# Mutations at the interface of a minibinder and a NifU family protein

The binder covers a helical surface on a NifU family protein from Candidatus Bathyarchaeota archaeon, where aliphatic and aromatic side chains lie beside polar and charged ones. All structures and changes in binding are computed, and none is confirmed by measurement.

Target sequence: MLKEKVMDVLNAIKPFLEAYGNGYSEVNVDLDGNVRIKLKNSCLICKHLITQLLREKVPEVKEVAVS

Starting sequence of the 90-residue binder: SLEAQLAGMTISEFLMAIGVAQAATLRSPDGDPSYLVAVVRAIAKVNKDKELQEITVDLLEDAKEQLEAAGKLKGAKEVKDFIKEYKANN

The predicted pose of the binder on its target:
Amino acid sequence: MLKEKVMDVLNAIKPFLEAYGNGYSEVNVDLDGNVRIKLKNSCLICKHLITQLLREKVPEVKEVAVS
Amino acid sequence: SLEAQLAGMTISEFLMAIGVAQAATLRSPDGDPSYLVAVVRAIAKVNKDKELQEITVDLLEDAKEQLEAAGKLKGAKEVKDFIKEYKANN
């Protein structure tokens, strides 16, 4: 349930990340609602965008860490 | 109007707009940041959220640093001057 909502958001923004030459190398959603995402490449705008979008669309998430 | 459309946007939507403008700036041969500056000014007119303002400064600093690394020093200086203006007005 929570991971499905998170993946829906991440898949929706994937084309934007691809325009930056980026993508996800790891996505982890634990039972407490903490989300950890690893990007293929360093990208400050990607990190901020993913964090804000998850908070906006999936208010159930607790911590969001994008590296 | 553009301002009315911008006023209804979320922080993530503003970040996408800034990101498109940043990418265009970094791809341009001379690193001219005029479009990036115009987008940030337009957002600043309609949204006063402190978190968005802080992220915006981070992204402008990042754009400046990438322009410097690419040797596009005139563009980098223009971004540096704009960061100073932005902080003074926001």

The binder meets this surface mainly through helices 2 and 4. Each variant is compared with its parent sequence, the best design up to that point. Target residues are labelled as such, and all others belong to the binder.

## The central contacts and their surroundings

The first variant combines Leu15→His in helix 2 with Ile55→Asn in helix 4. Both original residues rest against target His48 and Gln52, and Leu15 also reaches target Leu49. Modelling the pair suggests far poorer binding, and no reliable bound arrangement emerges. Polar groups probably suit this shared packing site badly, although the two effects cannot be separated.

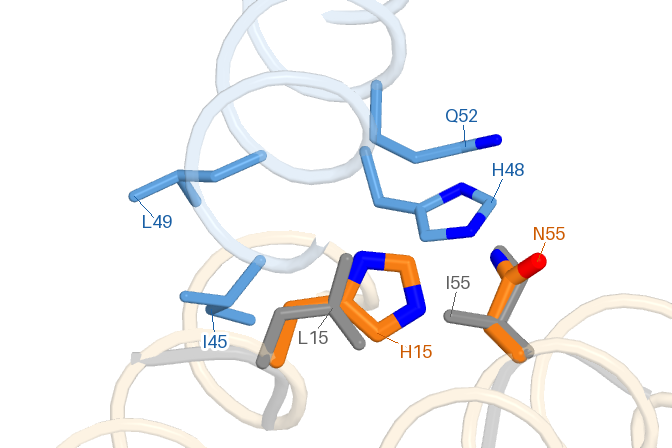
Leu15→His and Ile55→Asn overlaid on the parent pose, with old side chains gray, new ones orange, and target Ile45, His48, Leu49 and Gln52 blue. The close-ups each come from a single predicted structure, whose polar contacts are dashed; the text counts only contacts that most of the models share.

Met9→Lys alters a loop residue just before helix 2 that has no persistent target contact. Placed in the parent sequence, it shifts predicted binding favorably and is carried forward. Lysine makes no persistent contact either, so the contacts do not explain the gain.

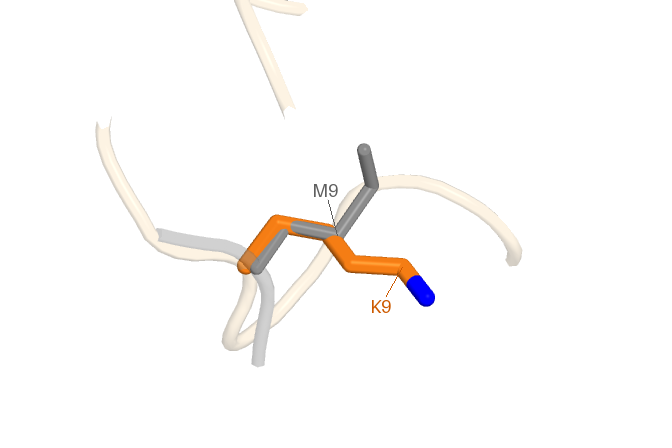
Met9→Lys, with no target residue close enough to draw.

Gly19→Ile and Ile55→Met change a helix 2 glycine whose backbone hydrogen-bonds to target Tyr20 and the isoleucine against target His48 and Gln52. With both included, the binder is expected to fall far short of its parent. Its placement becomes uncertain. Isoleucine may crowd the close approach that glycine allows, or flexible methionine may fill position 55 poorly.

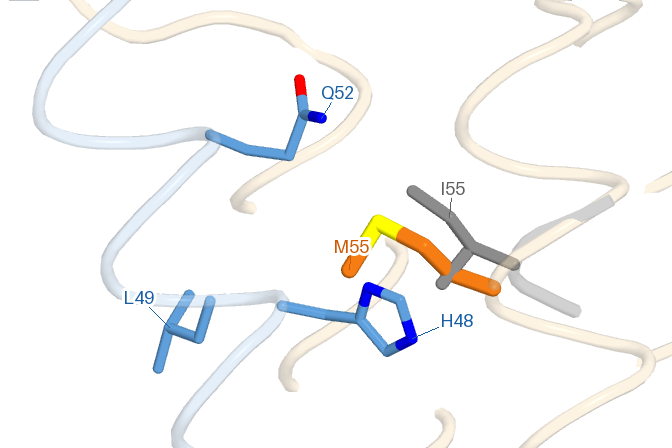
Ile55→Met overlaid on the parent pose near target His48, Leu49 and Gln52.

Asp58→Gln lengthens and neutralizes a helix 4 residue that grazes target Leu44 and His48. In its presence, predicted binding appears unaffected, and the parent stands. Glutamine gains a hydrogen bond to target His48, which may merely replace bonds to water.

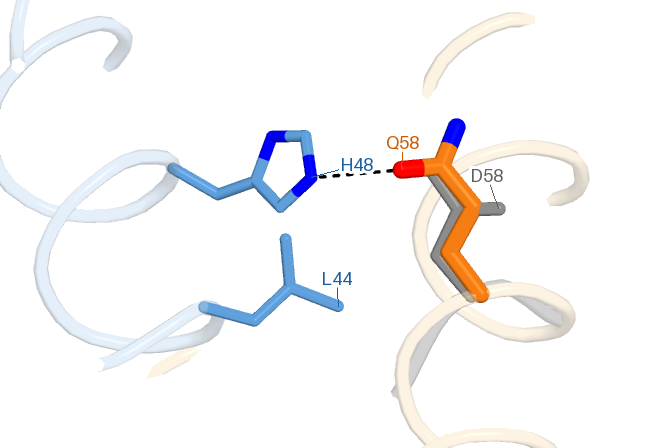
Asp58→Gln beside target Leu44 and His48.

Leu15→Ser shortens the leucine against target His48, Leu49 and Gln52, while Glu51→Val replaces a helix 4 residue that hydrogen-bonds to target Gln52 and forms a salt bridge with target Arg55. This binder is predicted to underperform its parent by a wide margin. It has no well-defined bound position, plausibly because nonpolar packing and a charge pair disappear together.

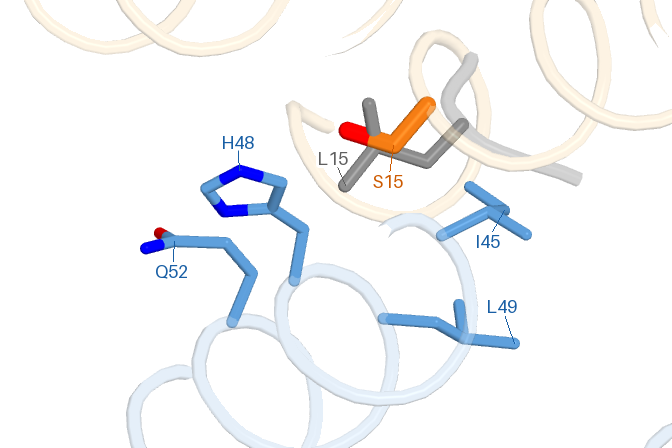
Leu15→Ser among target Ile45, His48, Leu49 and Gln52.

Ser12→Leu is paired with Ile55→Ser. Ser12, near the start of helix 2, touches target Leu53 and hydrogen-bonds to target Glu56 through both backbone and side chain, while Ile55 covers target His48 and Gln52. Calculation suggests much weaker binding, with no dependable model of the complex. Added bulk at position 12, the missing hydroxyl and reduced packing at 55 could each contribute.

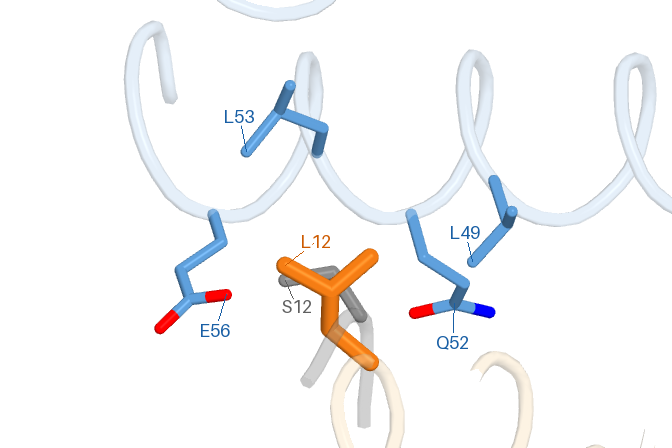
Ser12→Leu near target Leu49, Gln52, Leu53 and Glu56.

Farther along helix 4, Leu59→Asp and Asp62→Ala replace two residues lying against target Leu44, with Leu59 also meeting target Ile45. Introduced into the parent, they shift computed binding sharply for the worse. The binder cannot be placed with confidence. A carboxylate facing aliphatic side chains is a likely cost, though the change at 62 may also matter.

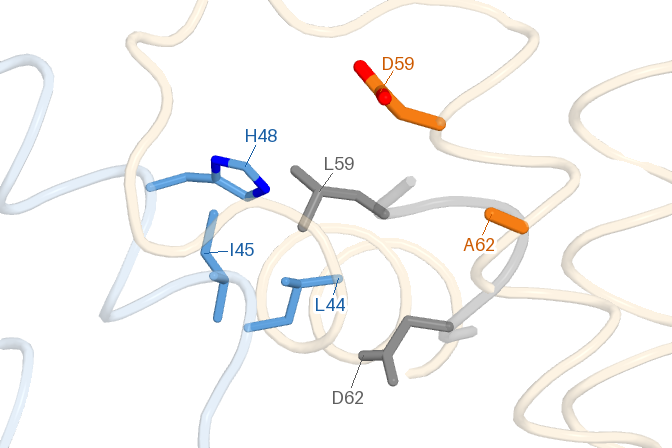
Leu59→Asp and Asp62→Ala overlaid on the parent pose near target Leu44, Ile45 and His48.

## The start of helix 2 and the neighboring helix 4

Ser12→Ala removes the hydroxyl that bonds to target Glu56. With this mutation, the binder is expected to underperform its parent. Alanine keeps the backbone bond and the contact with target Leu53, suggesting that the hydroxyl contributes in this parent sequence.

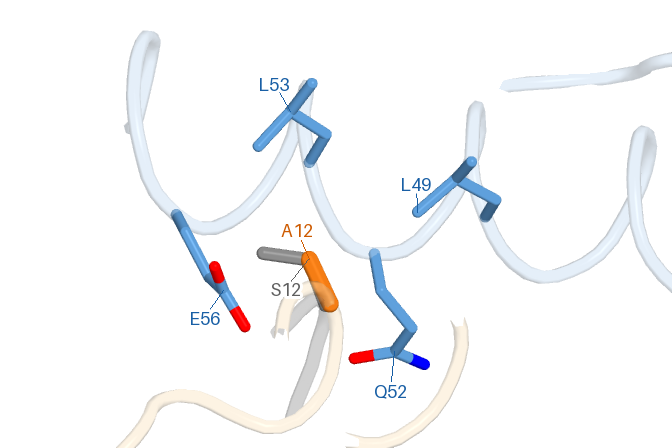
Ser12→Ala near target Leu49, Gln52, Leu53 and Glu56.

Ser12→Tyr puts an aromatic ring at the same site beside target Leu53 and Glu56. In its presence, modelled binding appears greatly diminished. Tyrosine lies against target Ile13, Leu49 and Leu53, but target Glu56 loses its hydrogen bonds to binder position 12, Thr10 and the Ile11 backbone. The ring probably displaces the start of the helix, whose free backbone amides suit a carboxylate.

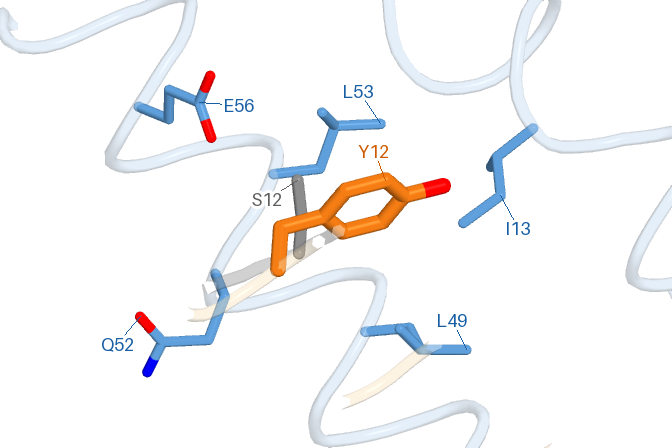
Ser12→Tyr with target Ile13, Leu49, Gln52, Leu53 and Glu56.

Leu15→Lys adds a charge where leucine meets target His48, Leu49 and Gln52, and Glu51→Leu removes the polar partner of target Gln52 and Arg55. The resulting binder falls far below its parent in predicted binding, and its position on the target is unresolved. Burying lysine and breaking the salt bridge are both plausible penalties.

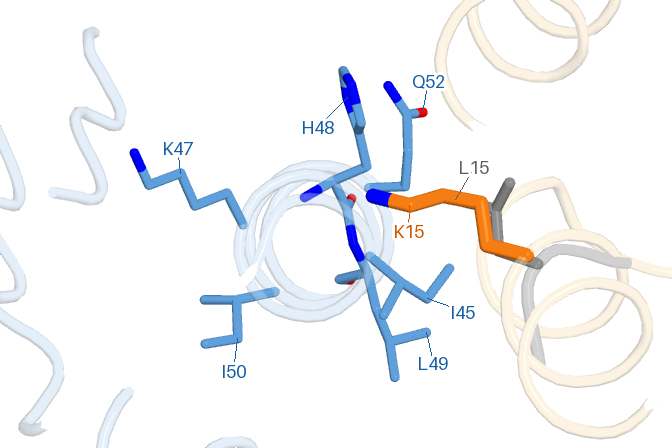
Leu15→Lys overlaid on the parent pose, with nearby target residues including His48, Leu49 and Gln52.

Ser12→Lys and Ile55→Leu change the serine bonded to target Glu56 and the isoleucine against target His48 and Gln52. Modelling points to far poorer binding and yields no convincing complex. Although lysine could pair with glutamate, it may be too large here, and leucine's different branching may add a cost.

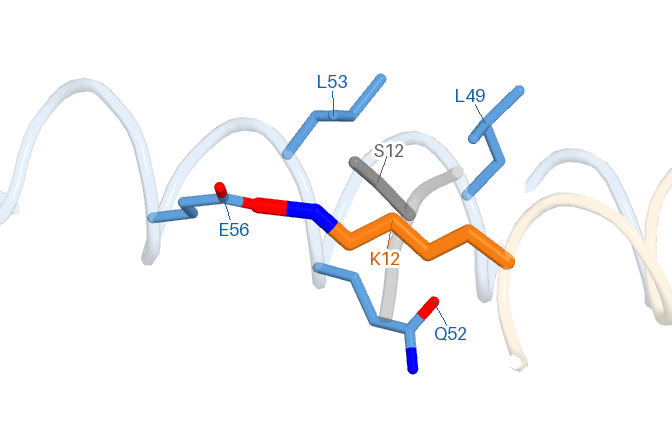
Ser12→Lys near target Leu49, Gln52, Leu53 and Glu56.

Ser12→Thr adds a methyl group beside the hydroxyl that bonds to target Glu56. Placed in the parent, it shifts predicted binding unfavorably. Threonine keeps the side-chain bond and touches target Leu53, but its backbone, Thr10 and the Ile11 backbone all lose their bonds to target Glu56. A hydroxyl apparently cannot compensate when branching disturbs the helix start.

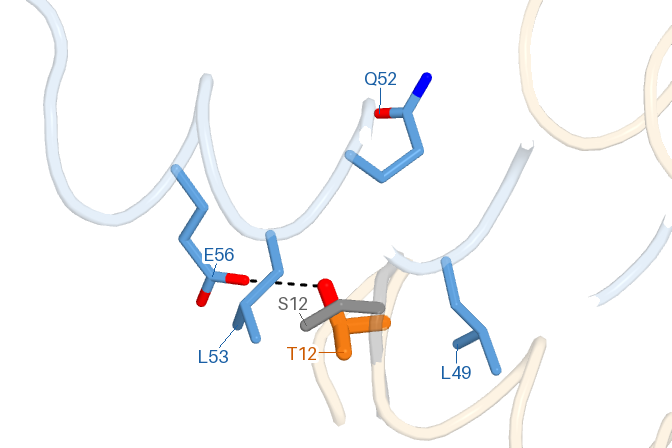
Ser12→Thr near target Leu49, Gln52, Leu53 and Glu56.

Asp58→Ser shortens the residue that brushes target Leu44 and His48. With it included, the binder is expected to track its parent closely, and the mutation is not kept. Serine grazes target Leu44, while Leu15 gains contact with target Ile45. Position 58 seems peripheral, since aspartate, glutamine and serine fare alike.

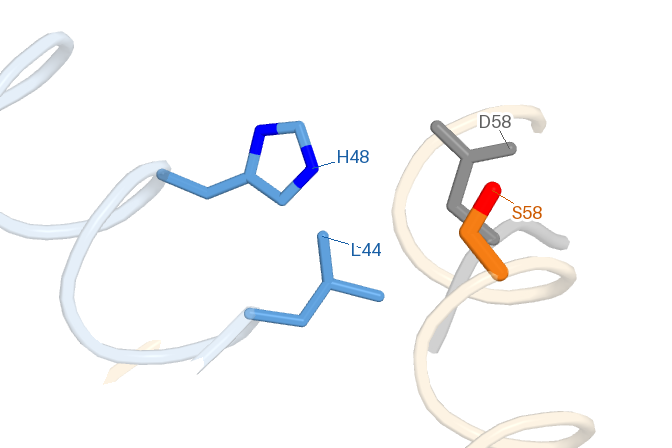
Asp58→Ser beside target Leu44 and His48.

## Helix 2 and the patch around target Tyr20

Ala23→Met extends a helix 2 residue that only just reaches target Tyr20. In its presence, predicted binding appears enhanced, and this variant becomes the parent. Methionine settles against target Ala19 and Tyr20, probably covering nonpolar surface that alanine leaves exposed.

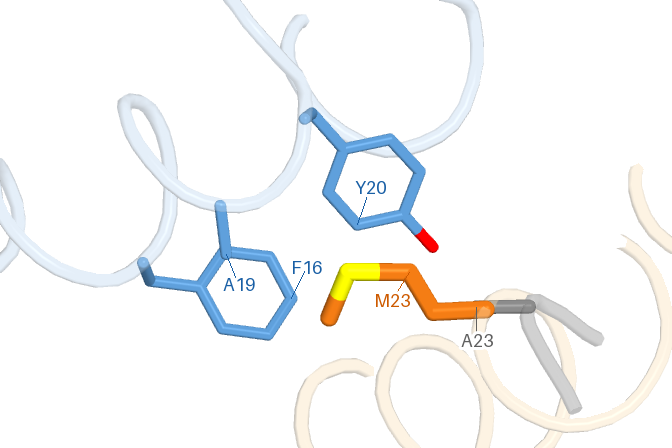
Ala23→Met near target Phe16, Ala19 and Tyr20.

Leu15→Ala trims the contact with target His48, Leu49 and Gln52, while Met23→Phe replaces the new partner of target Ala19 and Tyr20. The binder carrying both is predicted to underperform its parent severely. Alanine merely brushes target Ile45, and phenylalanine retains only target Tyr20. Asp58 gains a hydrogen bond to target His48, but Arg27 loses one to the backbone of target Ala19. A cavity at position 15 is a likely cause, possibly compounded by the rigid ring at 23.

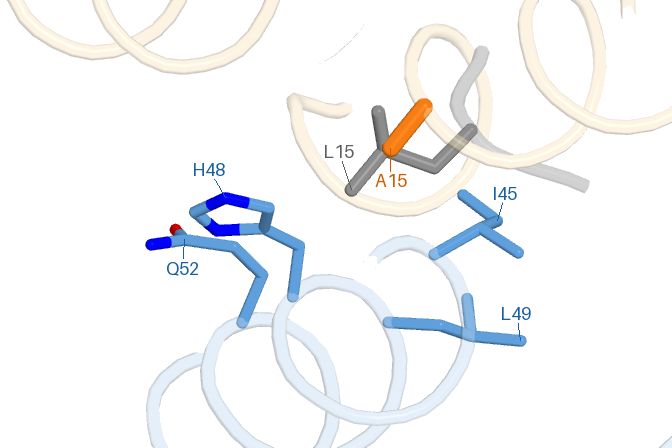
Leu15→Ala among target Ile45, His48, Leu49 and Gln52.

Met16→Trp and Gln22→Tyr enlarge two helix 2 residues. Met16 contacts target Phe16 and Leu49, and Gln22 hydrogen-bonds to target Tyr20. Calculation suggests much poorer binding. Tryptophan keeps methionine's partners, tyrosine meets target Ile45, and Arg27 comes to rest on target Tyr20. However, Gly19 loses its bond to target Tyr20, and both Met23 and Arg27 lose their hold on target Ala19. One or both rings may push the helix out of position.

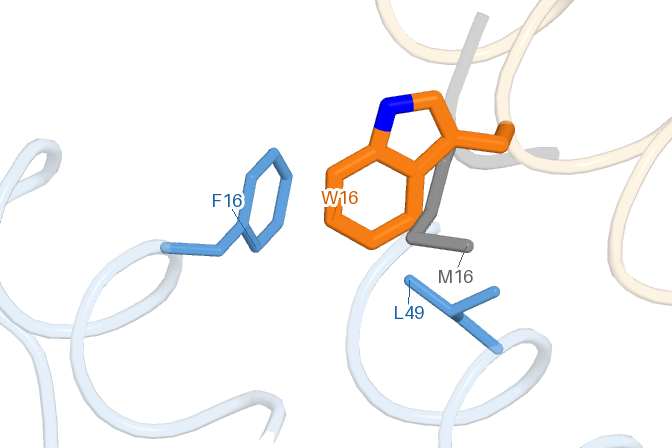
Met16→Trp beside target Phe16 and Leu49.

Gln22→Met removes the amide bonded to target Tyr20, and Asn47→Ser alters a loop residue with no lasting target contact. Together they shift predicted binding favorably, and both are carried forward. Met22 only grazes target Tyr20, and Ser47 forms no lasting contact. The glutamine bond seems dispensable, but the contacts do not explain the gain, and neither mutation can be credited alone.

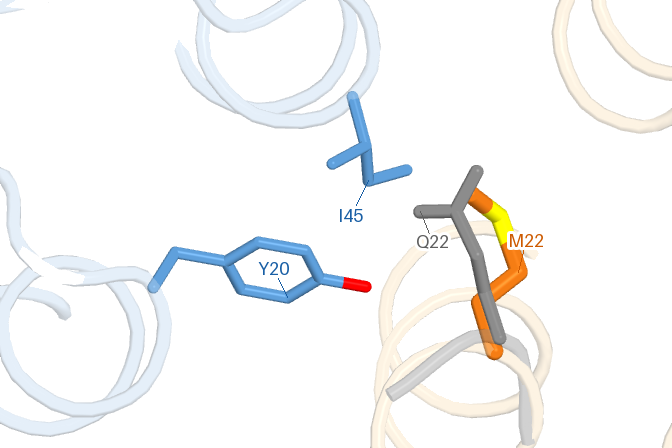
Gln22→Met near target Tyr20 and Ile45.

## The contacts around target Glu56

Ser12→Ala is now made in the updated parent, where serine touches target Gln52 and Leu53 and bonds to target Glu56. With it included, the binder is expected to stay level with its parent, and serine is retained. Alanine preserves the packing and backbone bond. The same hydroxyl loss is costly in the earlier parent, so its importance seems to depend on the rest of the sequence.

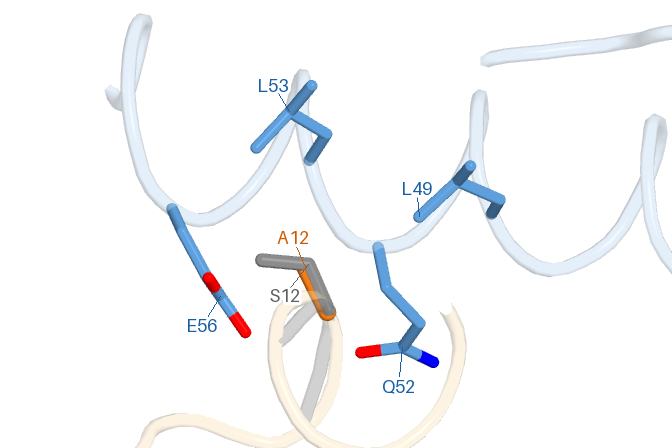
Ser12→Ala with target Leu49, Gln52, Leu53 and Glu56.

Ile11→Val shortens a helix 2 residue that lies against target Gln52 and bonds to target Glu56 through its backbone. In its presence, computed binding appears unchanged, and the parent stands. Valine preserves both interactions, suggesting that isoleucine's extra carbon adds little.

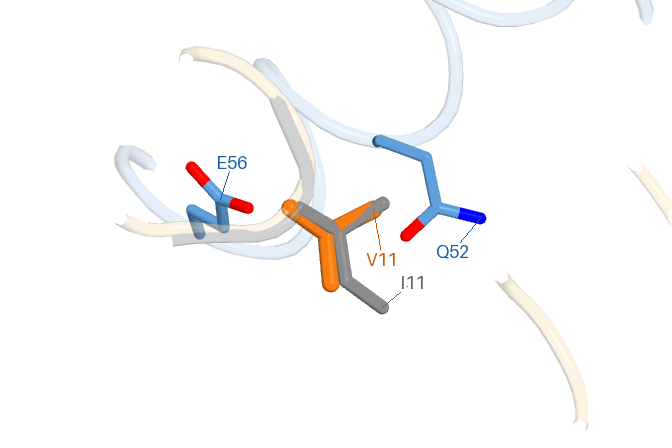
Ile11→Val beside target Gln52 and Glu56.

## The interface as a whole

The best design carries Met9→Lys, Gln22→Met, Ala23→Met and Asn47→Ser. It is predicted to bind far better than the starting design, and its interface is modelled with confidence.

Final sequence: SLEAQLAGKTISEFLMAIGVAMMATLRSPDGDPSYLVAVVRAIAKVSKDKELQEITVDLLEDAKEQLEAAGKLKGAKEVKDFIKEYKANN

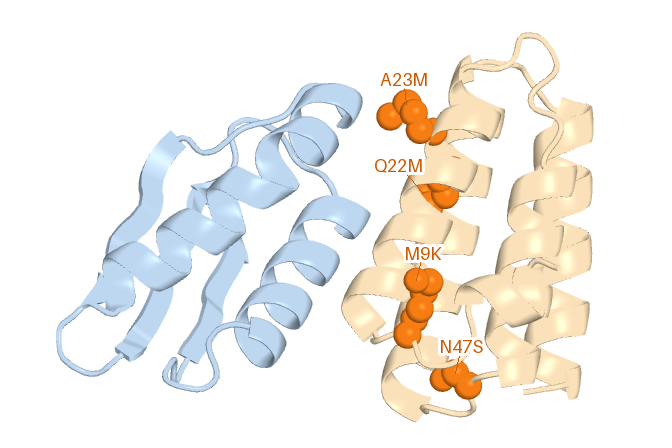
The final complex, with the target pale blue, the binder pale orange and side chains that differ from the start as orange spheres.

The predictions favor a nonpolar center, with Leu15, Met16, Ile55 and Leu59 covering the target helix from Leu44 to Gln52. They also favor keeping Glu51 opposite target Arg55, Asp62 against target Leu44 and Gly19 beside target Tyr20. Support for all these positions comes from paired mutations, so their individual weights remain uncertain.

Single mutations favor methionine at 23, where it reaches target Tyr20, and a small, unbranched residue at 12 that lets the start of helix 2 bond to target Glu56. Serine is the most dependable choice there. Lys9 and the Met22 and Ser47 pair are favored without a clear structural reason, while position 11 accepts valine and position 58 accepts several polar residues. The predictions argue against polar, charged or truncated side chains in the center, and against bulky rings that gain contact at the expense of the backbone hydrogen bonds along helix 2.